User: The target is a four helix bundle protein from Candidatus Levybacteria.

Target sequence: MNDKGLIDKPQDIAERVFIFVTRVLKMTTQLPRNSINMVLINQIIRSATSIGANIEEARGAHTKTDFTYGMNLAKKEARETCYWLRLIINTNYQLENRLKNLLQENEEIIKILTTIVKSSKTRIFSS

Starting nanobody, numbered sequentially along the chain: QVQLQESGGGLVQAGGSLRLSCAASGNTESFYTMGWYRQAPGKEREFVAAISRGGSTEYADSVKGRFTISRDNAKNTVYLQMNSLKPEDTAVYYCASGLGKYWGQGTQVTVSS

A model of the two together, with the target as the first chain:
Amino acid sequence: MNDKGLIDKPQDIAERVFIFVTRVLKMTTQLPRNSINMVLINQIIRSATSIGANIEEARGAHTKTDFTYGMNLAKKEARETCYWLRLIINTNYQLENRLKNLLQENEEIIKILTTIVKSSKTRIFSS
Amino acid sequence: QVQLQESGGGLVQAGGSLRLSCAASGNTESFYTMGWYRQAPGKEREFVAAISRGGSTEYADSVKGRFTISRDNAKNTVYLQMNSLKPEDTAVYYCASGLGKYWGQGTQVTVSS
């Protein structure tokens, strides 16, 4: 693990997303198996795992422009994951308190990715 | 390994439409992000559009509103619908995965005025 940034406490976004996605996947195993939840489980697994995959691909990008596009794809997947998670919470009221921290982390990841994308776009034009 | 095969290129009049296809085979882990780049004569290869496995899309500003990227995950195929084509869209179009990690051989698109 790289020690850079530990004092400032911005966690490496790739590792933070990996932990978040792992929590999402574990959460889906704990949902009641009804027809609504099975649809939501399928959707959230697809979108959540895509967040991390897009970040890993973006980190391997050869140009800053490709990095920016890849991180924006990750942001869009994080927004979609947030929507599915909100649906899960609102159709499984008994889980709201258990899932509120997961939803908050999703929102923080969206904020981080938004900042990364905005910073990258501004730098592209200022060359 | 990953194999990418483009099709659908050709000659079209300005204002016309073309649909490009890219069939992908090999290690499916490399298909999280699929996309299109293009290279006009004497210019560097540039990004056109990308789509993630989850369905989110990105477009270069020059093609927004005219091009639509889509994918069929069951067929491992990505599509680029190109509408309202302009002569400046003339280029070799390359399918790519992993934001340029893997490339196809390219398909020529020529837009005449």

Reply: All structures and changes in binding described here are computed, not measured.

User: The first round is G54→I in the binder's CDR2. The starting design has no reliable placement on the target, so G54 has no defined contacts. Does the variant weaken or strengthen the association?

Reply: The prediction is that it weakens it. The variant cannot be placed reliably either, so contacts offer no explanation. The starting design remains the baseline.

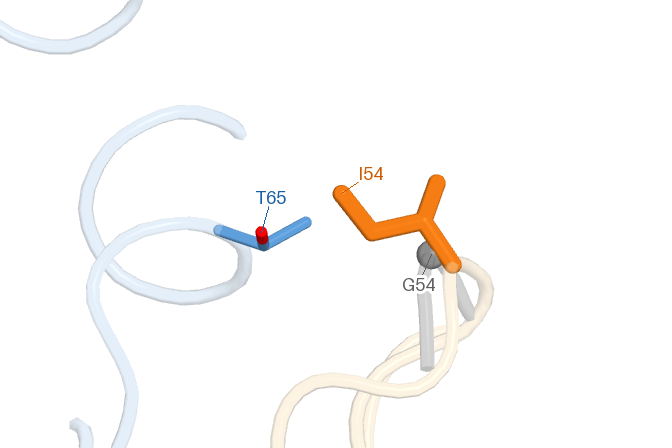
G54→I near target T65, with the old binder laid onto the new pose; in close-ups the old side chain is gray, the new one orange and target residues blue. Here and below, any dashes link polar atoms that lie close in one sampled model; only those that persist from model to model count as bonds in the text.

User: Next is G98→L in CDR3, also without defined contacts. Does it retain, exceed or fall short of the baseline's binding?

Reply: It is predicted to fall short. The docking is still uncertain and gives no structural reason, and G98 stays.

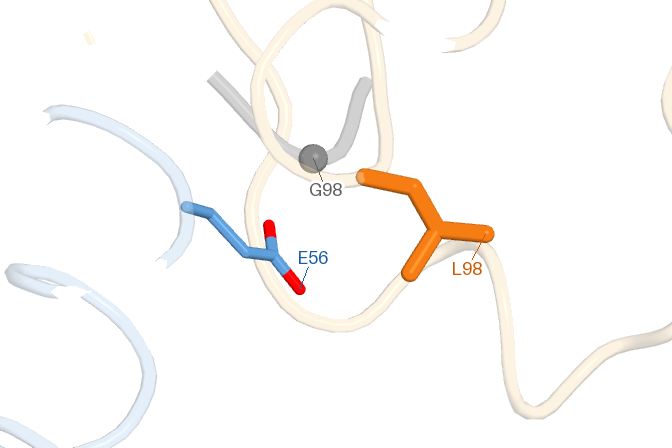
G98→L near target E56, with the old binder laid onto the new pose.

User: S56→N changes a CDR2 serine whose partners are likewise unknown. Does the binder gain or lose affinity?

Reply: It gains a great deal of predicted affinity, and the complex now takes a definite shape. N56 rests against the target's K76 and E77 and hydrogen bonds to its E77 and E80. Asparagine reaches farther than serine, and its amide can donate to two carboxylates, which probably anchors the loop. This variant becomes the baseline.

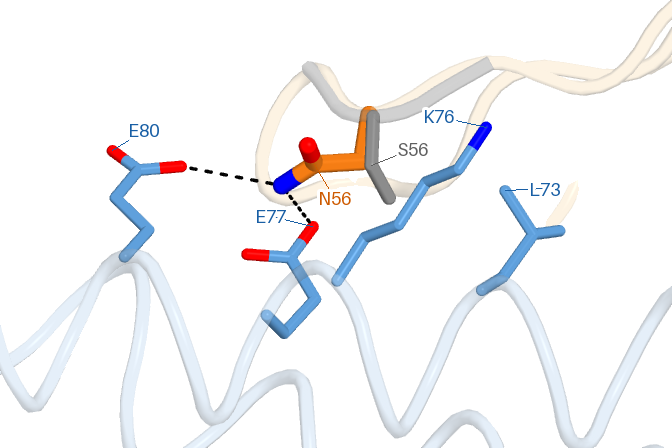
S56→N with target L73, K76, E77 and E80.

User: In CDR1, T33 hydrogen bonds to the target's N54 and E57, with a backbone bond to E57 as well. If T33→R were built, would it beat the baseline?

Reply: Probably not; it is predicted to fall far short. The model no longer settles on a binding mode. Arginine could in principle pair with target E57, but it is probably too long and too charged for this spot against the helices.

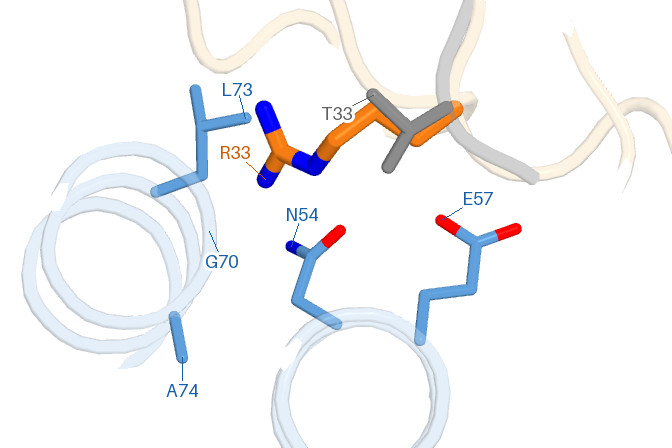
T33→R laid onto the earlier design's pose, with target N54, E57, G70, L73 and A74.

User: The binder's E58, in CDR2, lies against target Y69, N72 and L73, hydrogen bonds to N72 and forms a salt bridge with K76. Does E58→T push affinity up or down?

Reply: Sharply down in the prediction, and the placement becomes unreliable. Threonine is short and neutral, so it presumably cannot replace the charge pairing with the target's lysine. E58 stays.

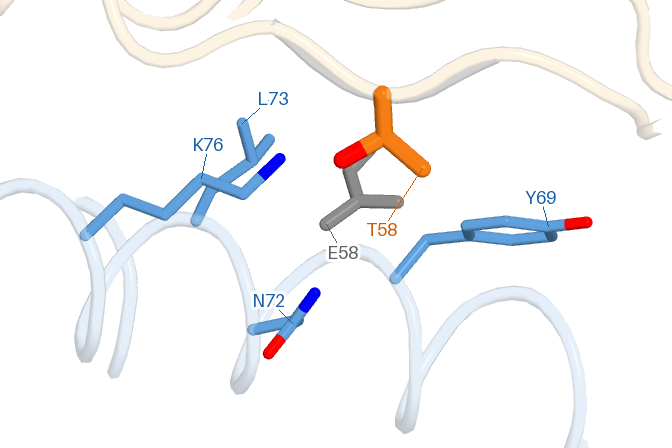
E58→T laid onto the earlier design's pose, with target Y69, N72, L73 and K76.

User: The binder's G98 now just grazes target E57. Should I expect G98→R to leave binding intact or change it?

Reply: Expect it to stay about intact. The arginine also only brushes E57 and forms no salt bridge, so its charge seems to go unused. The baseline keeps glycine.

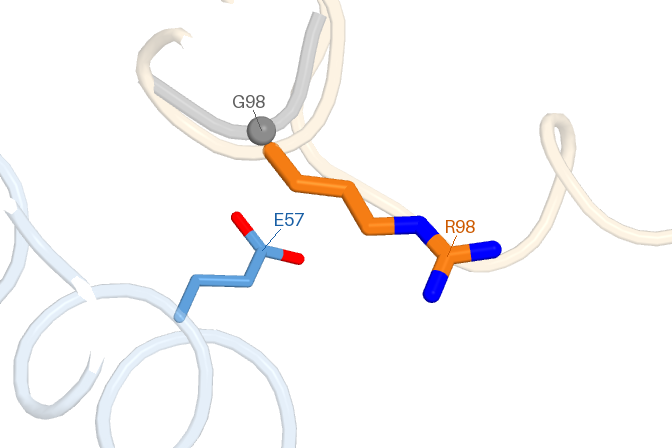
G98→R with target E57.

User: Y32 in CDR1 packs against target A53 and E57 and makes a backbone hydrogen bond to E57. Does Y32→W weaken or strengthen the association?

Reply: It weakens the modelled association. Tryptophan touches the target's S50, A53 and E57 and hydrogen bonds to its N54, but the backbone bond to E57 is gone. The larger ring may hold the loop away from the helix, costing more than the added contact returns. It is not kept.

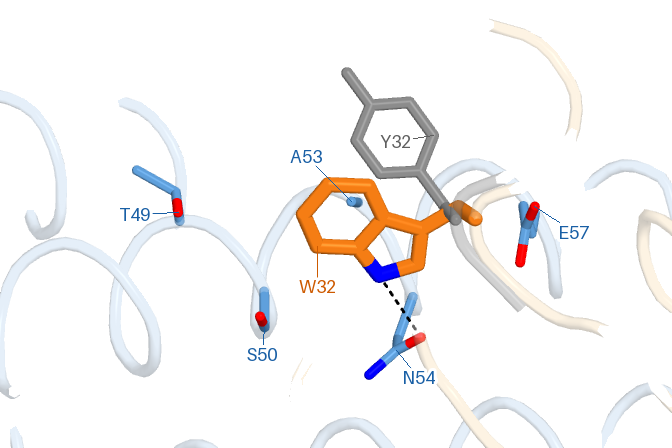
Y32→W with target T49, S50, A53, N54 and E57.

User: The binder's A50, in CDR2, makes only glancing contact with target L73. Does A50→D retain, exceed or fall short of the baseline's binding?

Reply: It falls far short, by prediction. The nanobody docks differently, with D50 forming a salt bridge to the target's R98. A carboxylate beside a leucine would be costly to bury, which may be why the earlier arrangement is abandoned. A50 stays.

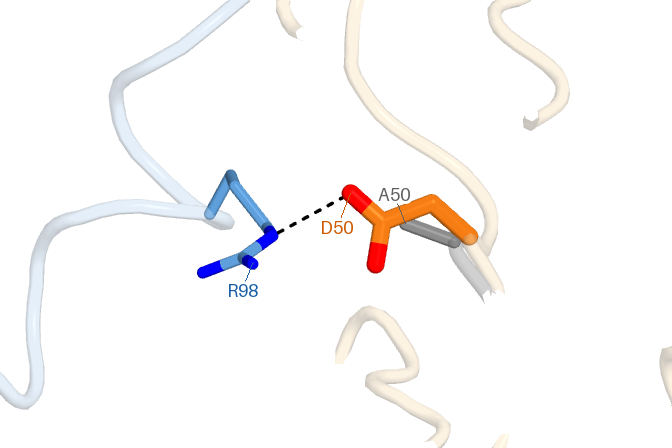
A50→D with target R98, the old binder laid onto the new pose.

User: Y32→S replaces the tyrosine that lies against target A53 and E57. Is affinity gained or lost?

Reply: Predicted affinity is gained. Serine gives up the ring's packing, but keeps the backbone bond to target E57 and adds a side-chain hydrogen bond to it. Taken with the tryptophan result, this suggests that a close polar approach matters more here than aromatic surface. Y32→S joins S56→N in the baseline.

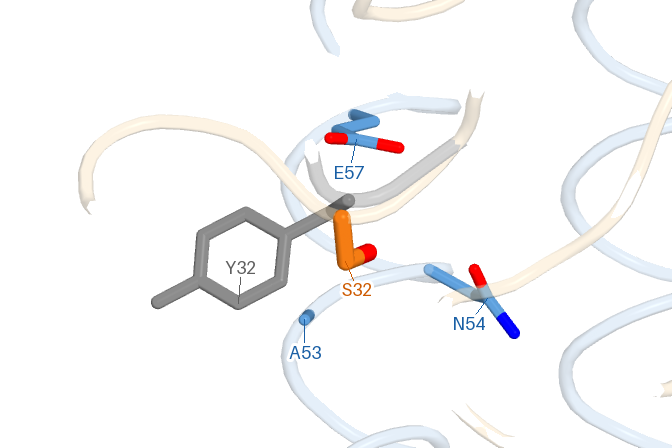
Y32→S with target A53, N54 and E57.

User: S52 in CDR2 hydrogen bonds to target E77. Would S52→N beat the baseline?

Reply: Probably not; it is expected to fall short. N52 bonds to both N54 and E77 of the target, but its neighbours suffer. The binder's G54 loses a backbone bond to target S50, and its N56 stops packing on E77. The longer side chain seems to nudge the loop out of position, so serine stays.

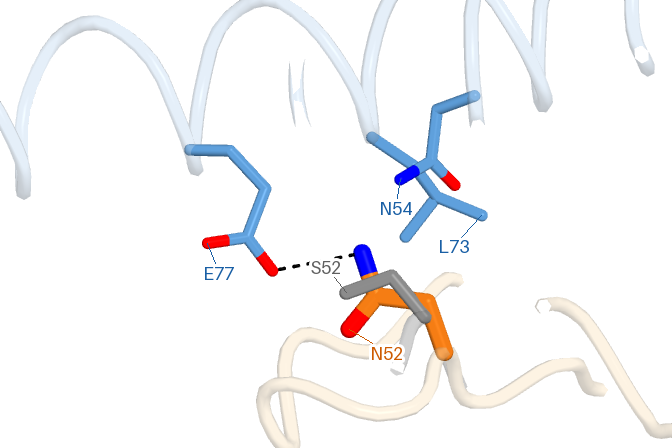
S52→N with target N54, L73 and E77.

User: What about S52→R, at that same contact with target E77? Does affinity go up or down?

Reply: Far down, as computed, with no dependable docking left. An opposite charge is apparently not enough. If asparagine already disturbs the loop, arginine probably has no room at all.

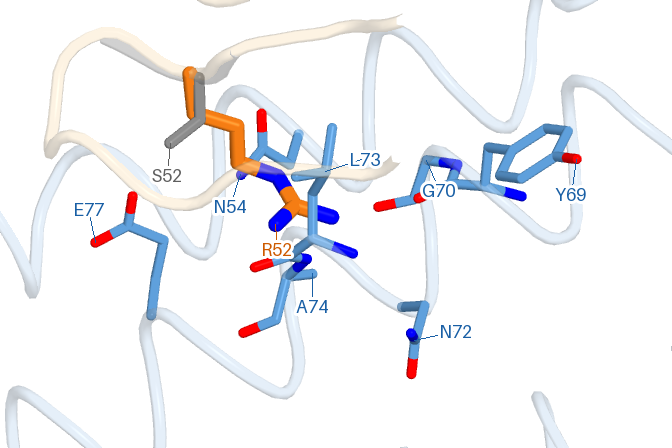
S52→R laid onto the earlier design's pose, with target N54, Y69, G70, N72, L73, A74 and E77.

User: A50→M returns to the binder's alanine at the edge of target L73. Should binding stay intact or change?

Reply: It is predicted to change for the worse. Methionine does pack against target Y69 and L73, so the contacts alone don't explain the loss. Since aspartate also fares poorly, the space may simply suit a small nonpolar residue. Alanine is retained.

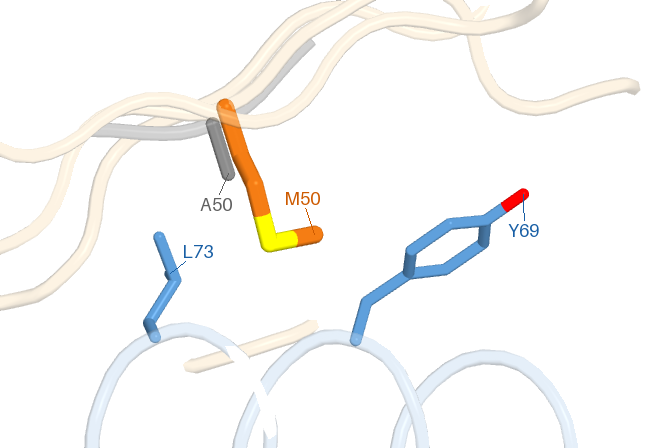
A50→M with target Y69 and L73.

User: E58→I replaces the binder's glutamate that lies along target Y69, N72 and L73 and bonds to N72 and K76. Does it weaken or strengthen the association?

Reply: It greatly weakens the predicted association. Isoleucine keeps the packing against all three residues, but loses the hydrogen bond to N72 and the salt bridge to K76. Together with the threonine result, that points to the carboxylate as the valuable part of the binder's E58.

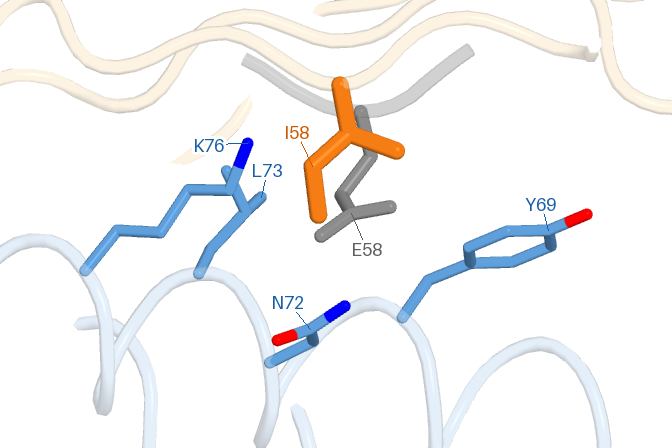
E58→I with target Y69, N72, L73 and K76.

User: G98→Y puts a ring where the binder's glycine skims target E57. Does it retain, exceed or fall short of the baseline?

Reply: Its computed binding falls far short, and its position on the target becomes uncertain. Size alone cannot be the reason, because arginine is tolerated. A rigid ring may be less able to swing clear than that flexible chain.

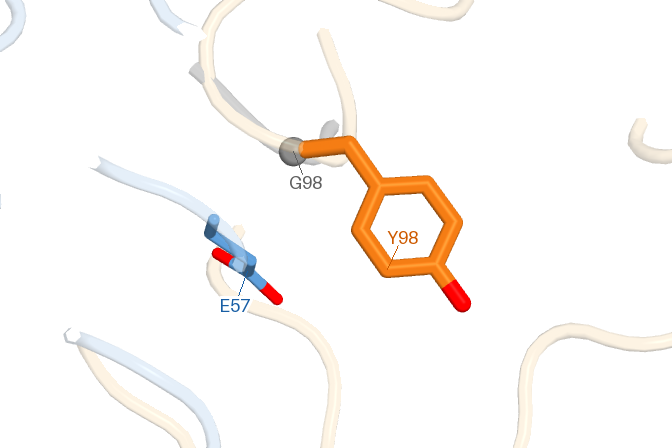
G98→Y with target E57.

User: L99 in CDR3 rests on the target's E57 and A58. Does L99→R gain or lose affinity?

Reply: It loses much of its predicted affinity. Arginine lies against target E57, Y69 and G70 and makes a salt bridge with D66, but leaves A58. The new ion pair may not repay the cost of partly burying a charge where leucine made a nonpolar contact. L99 stays.

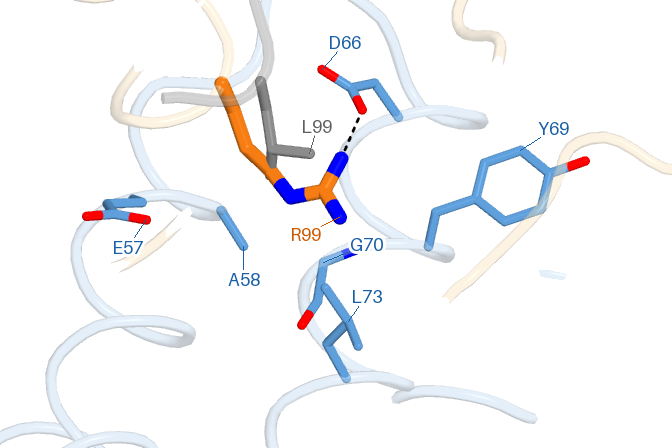
L99→R with target E57, A58, D66, Y69, G70 and L73.

User: T33→I removes the binder's hydroxyl that bonds to target N54 and E57. If built, would it beat the baseline?

Reply: Most likely yes, and by a wide predicted margin. Isoleucine keeps the backbone bond to target E57 and packs on N54 and L73. The binder's S32 and S52 both gain hydrogen bonds to target N54, and S52 settles against E77, although L99 loses its contact with E57. Isoleucine branches like threonine, so it probably fits the same space while covering the target's leucine and leaving N54 to the serines. It is carried forward.

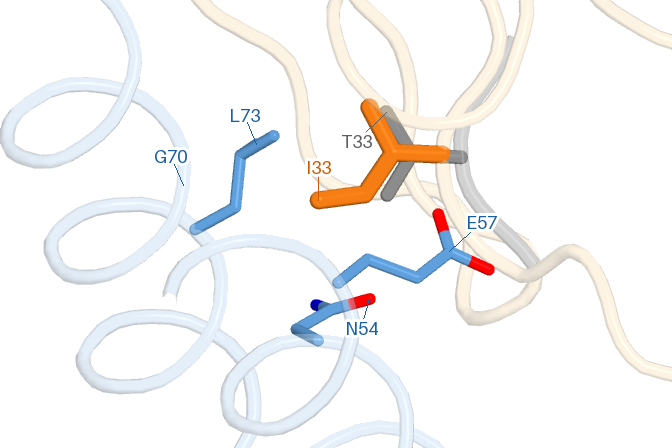
T33→I with target N54, E57, G70 and L73.

User: G100 in CDR3 hardly reaches target H62. Does G100→S push affinity up or down?

Reply: Neither direction, the prediction suggests. Serine hydrogen bonds to target D66, and the binder's F31 gains a backbone bond to E57, while its L99 trades contact with target A61 for G70. These shifts seem to cancel, and the baseline keeps G100.

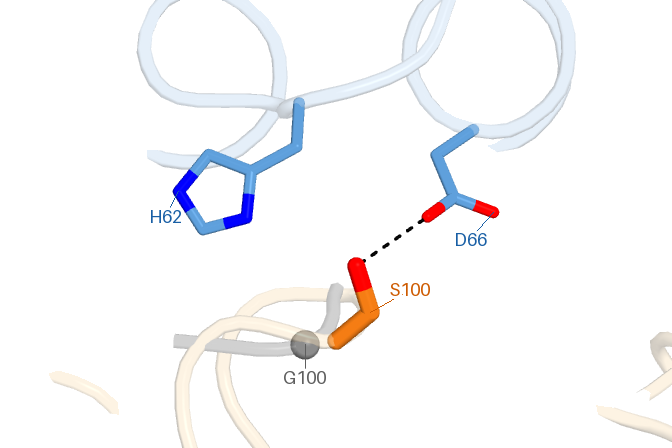
G100→S with target H62 and D66.

User: G98→L comes up again, now on a baseline in which the glycine lightly touches target E57. Should binding stay intact or change?

Reply: It changes for the worse in the model. Leucine packs on target E57, as does the binder's S32, so lost contacts are not the explanation. Covering a carboxylate with a nonpolar group may be unfavourable, which would also fit the poor result for tyrosine and the neutral one for arginine. Glycine stays.

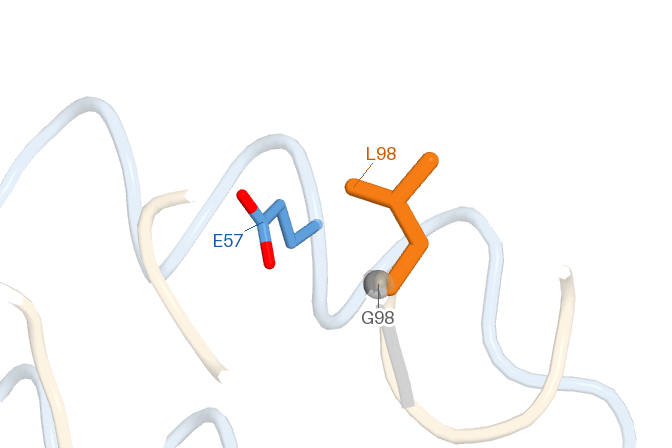
G98→L with target E57.

User: The binder's S32 now packs on target A53, hydrogen bonds to N54 and keeps its backbone bond to E57. Does S32→G weaken or strengthen the association?

Reply: It is predicted to weaken it. Glycine holds only the backbone bond. The binder's S52 also loses its bond to target N54 and its packing on E77, touching L73 instead. Smallness alone is apparently insufficient here, and the serine hydroxyl probably helps organise both loops around N54. S32 stays.

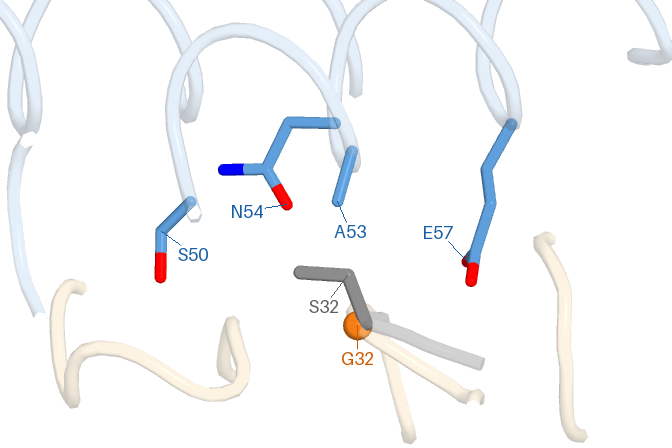
S32→G with target S50, A53, N54 and E57.

User: Which design comes out best overall?

Reply: The one carrying Y32→S/T33→I/S56→N. It is predicted to bind far better than the starting design, with a confidently modelled interface.

Its sequence is: QVQLQESGGGLVQAGGSLRLSCAASGNTESFSIMGWYRQAPGKEREFVAAISRGGNTEYADSVKGRFTISRDNAKNTVYLQMNSLKPEDTAVYYCASGLGKYWGQGTQVTVSS

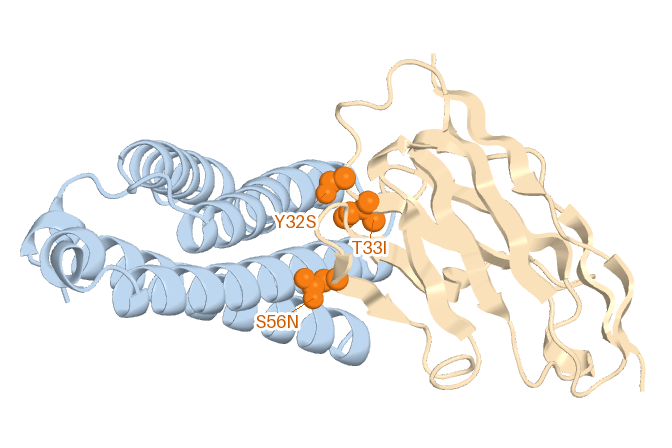
The whole final complex, with the target pale blue, the binder pale orange and the side chains that differ from the start as orange spheres.

User: What does this target want from a binder?

Reply: The predictions favor a close fit to its helices, carried largely by CDR1 and CDR2. In CDR1 they favor serine at 32, bonding to target N54, and a branched nonpolar residue at 33, against target N54 and L73. Both use their backbones to bond to target E57.

In CDR2 they favor a small hydroxyl at 52 between target N54 and E77, an amide at 56 for target E77 and E80, and glutamate at 58 for target N72 and K76. The backbone of the binder's G54, G55 and T57 adds bonds to target R46, S50, E77 and K76. Leucine is preferred to arginine at 99, where it covers target A58, A61 and D66. The framework's Y37 and F47 meet target D66 and Y69, though neither is varied here.

The predictions disfavor aromatic rings or glycine at binder position 32, larger residues at 50 and 52, leucine or tyrosine at 98, and loss of the charge at 58. Arginine brings no gain at 33, 52, 98 or 99, despite the acidic target residues nearby. An added contact or salt bridge is a poor guide unless the surrounding fit survives it.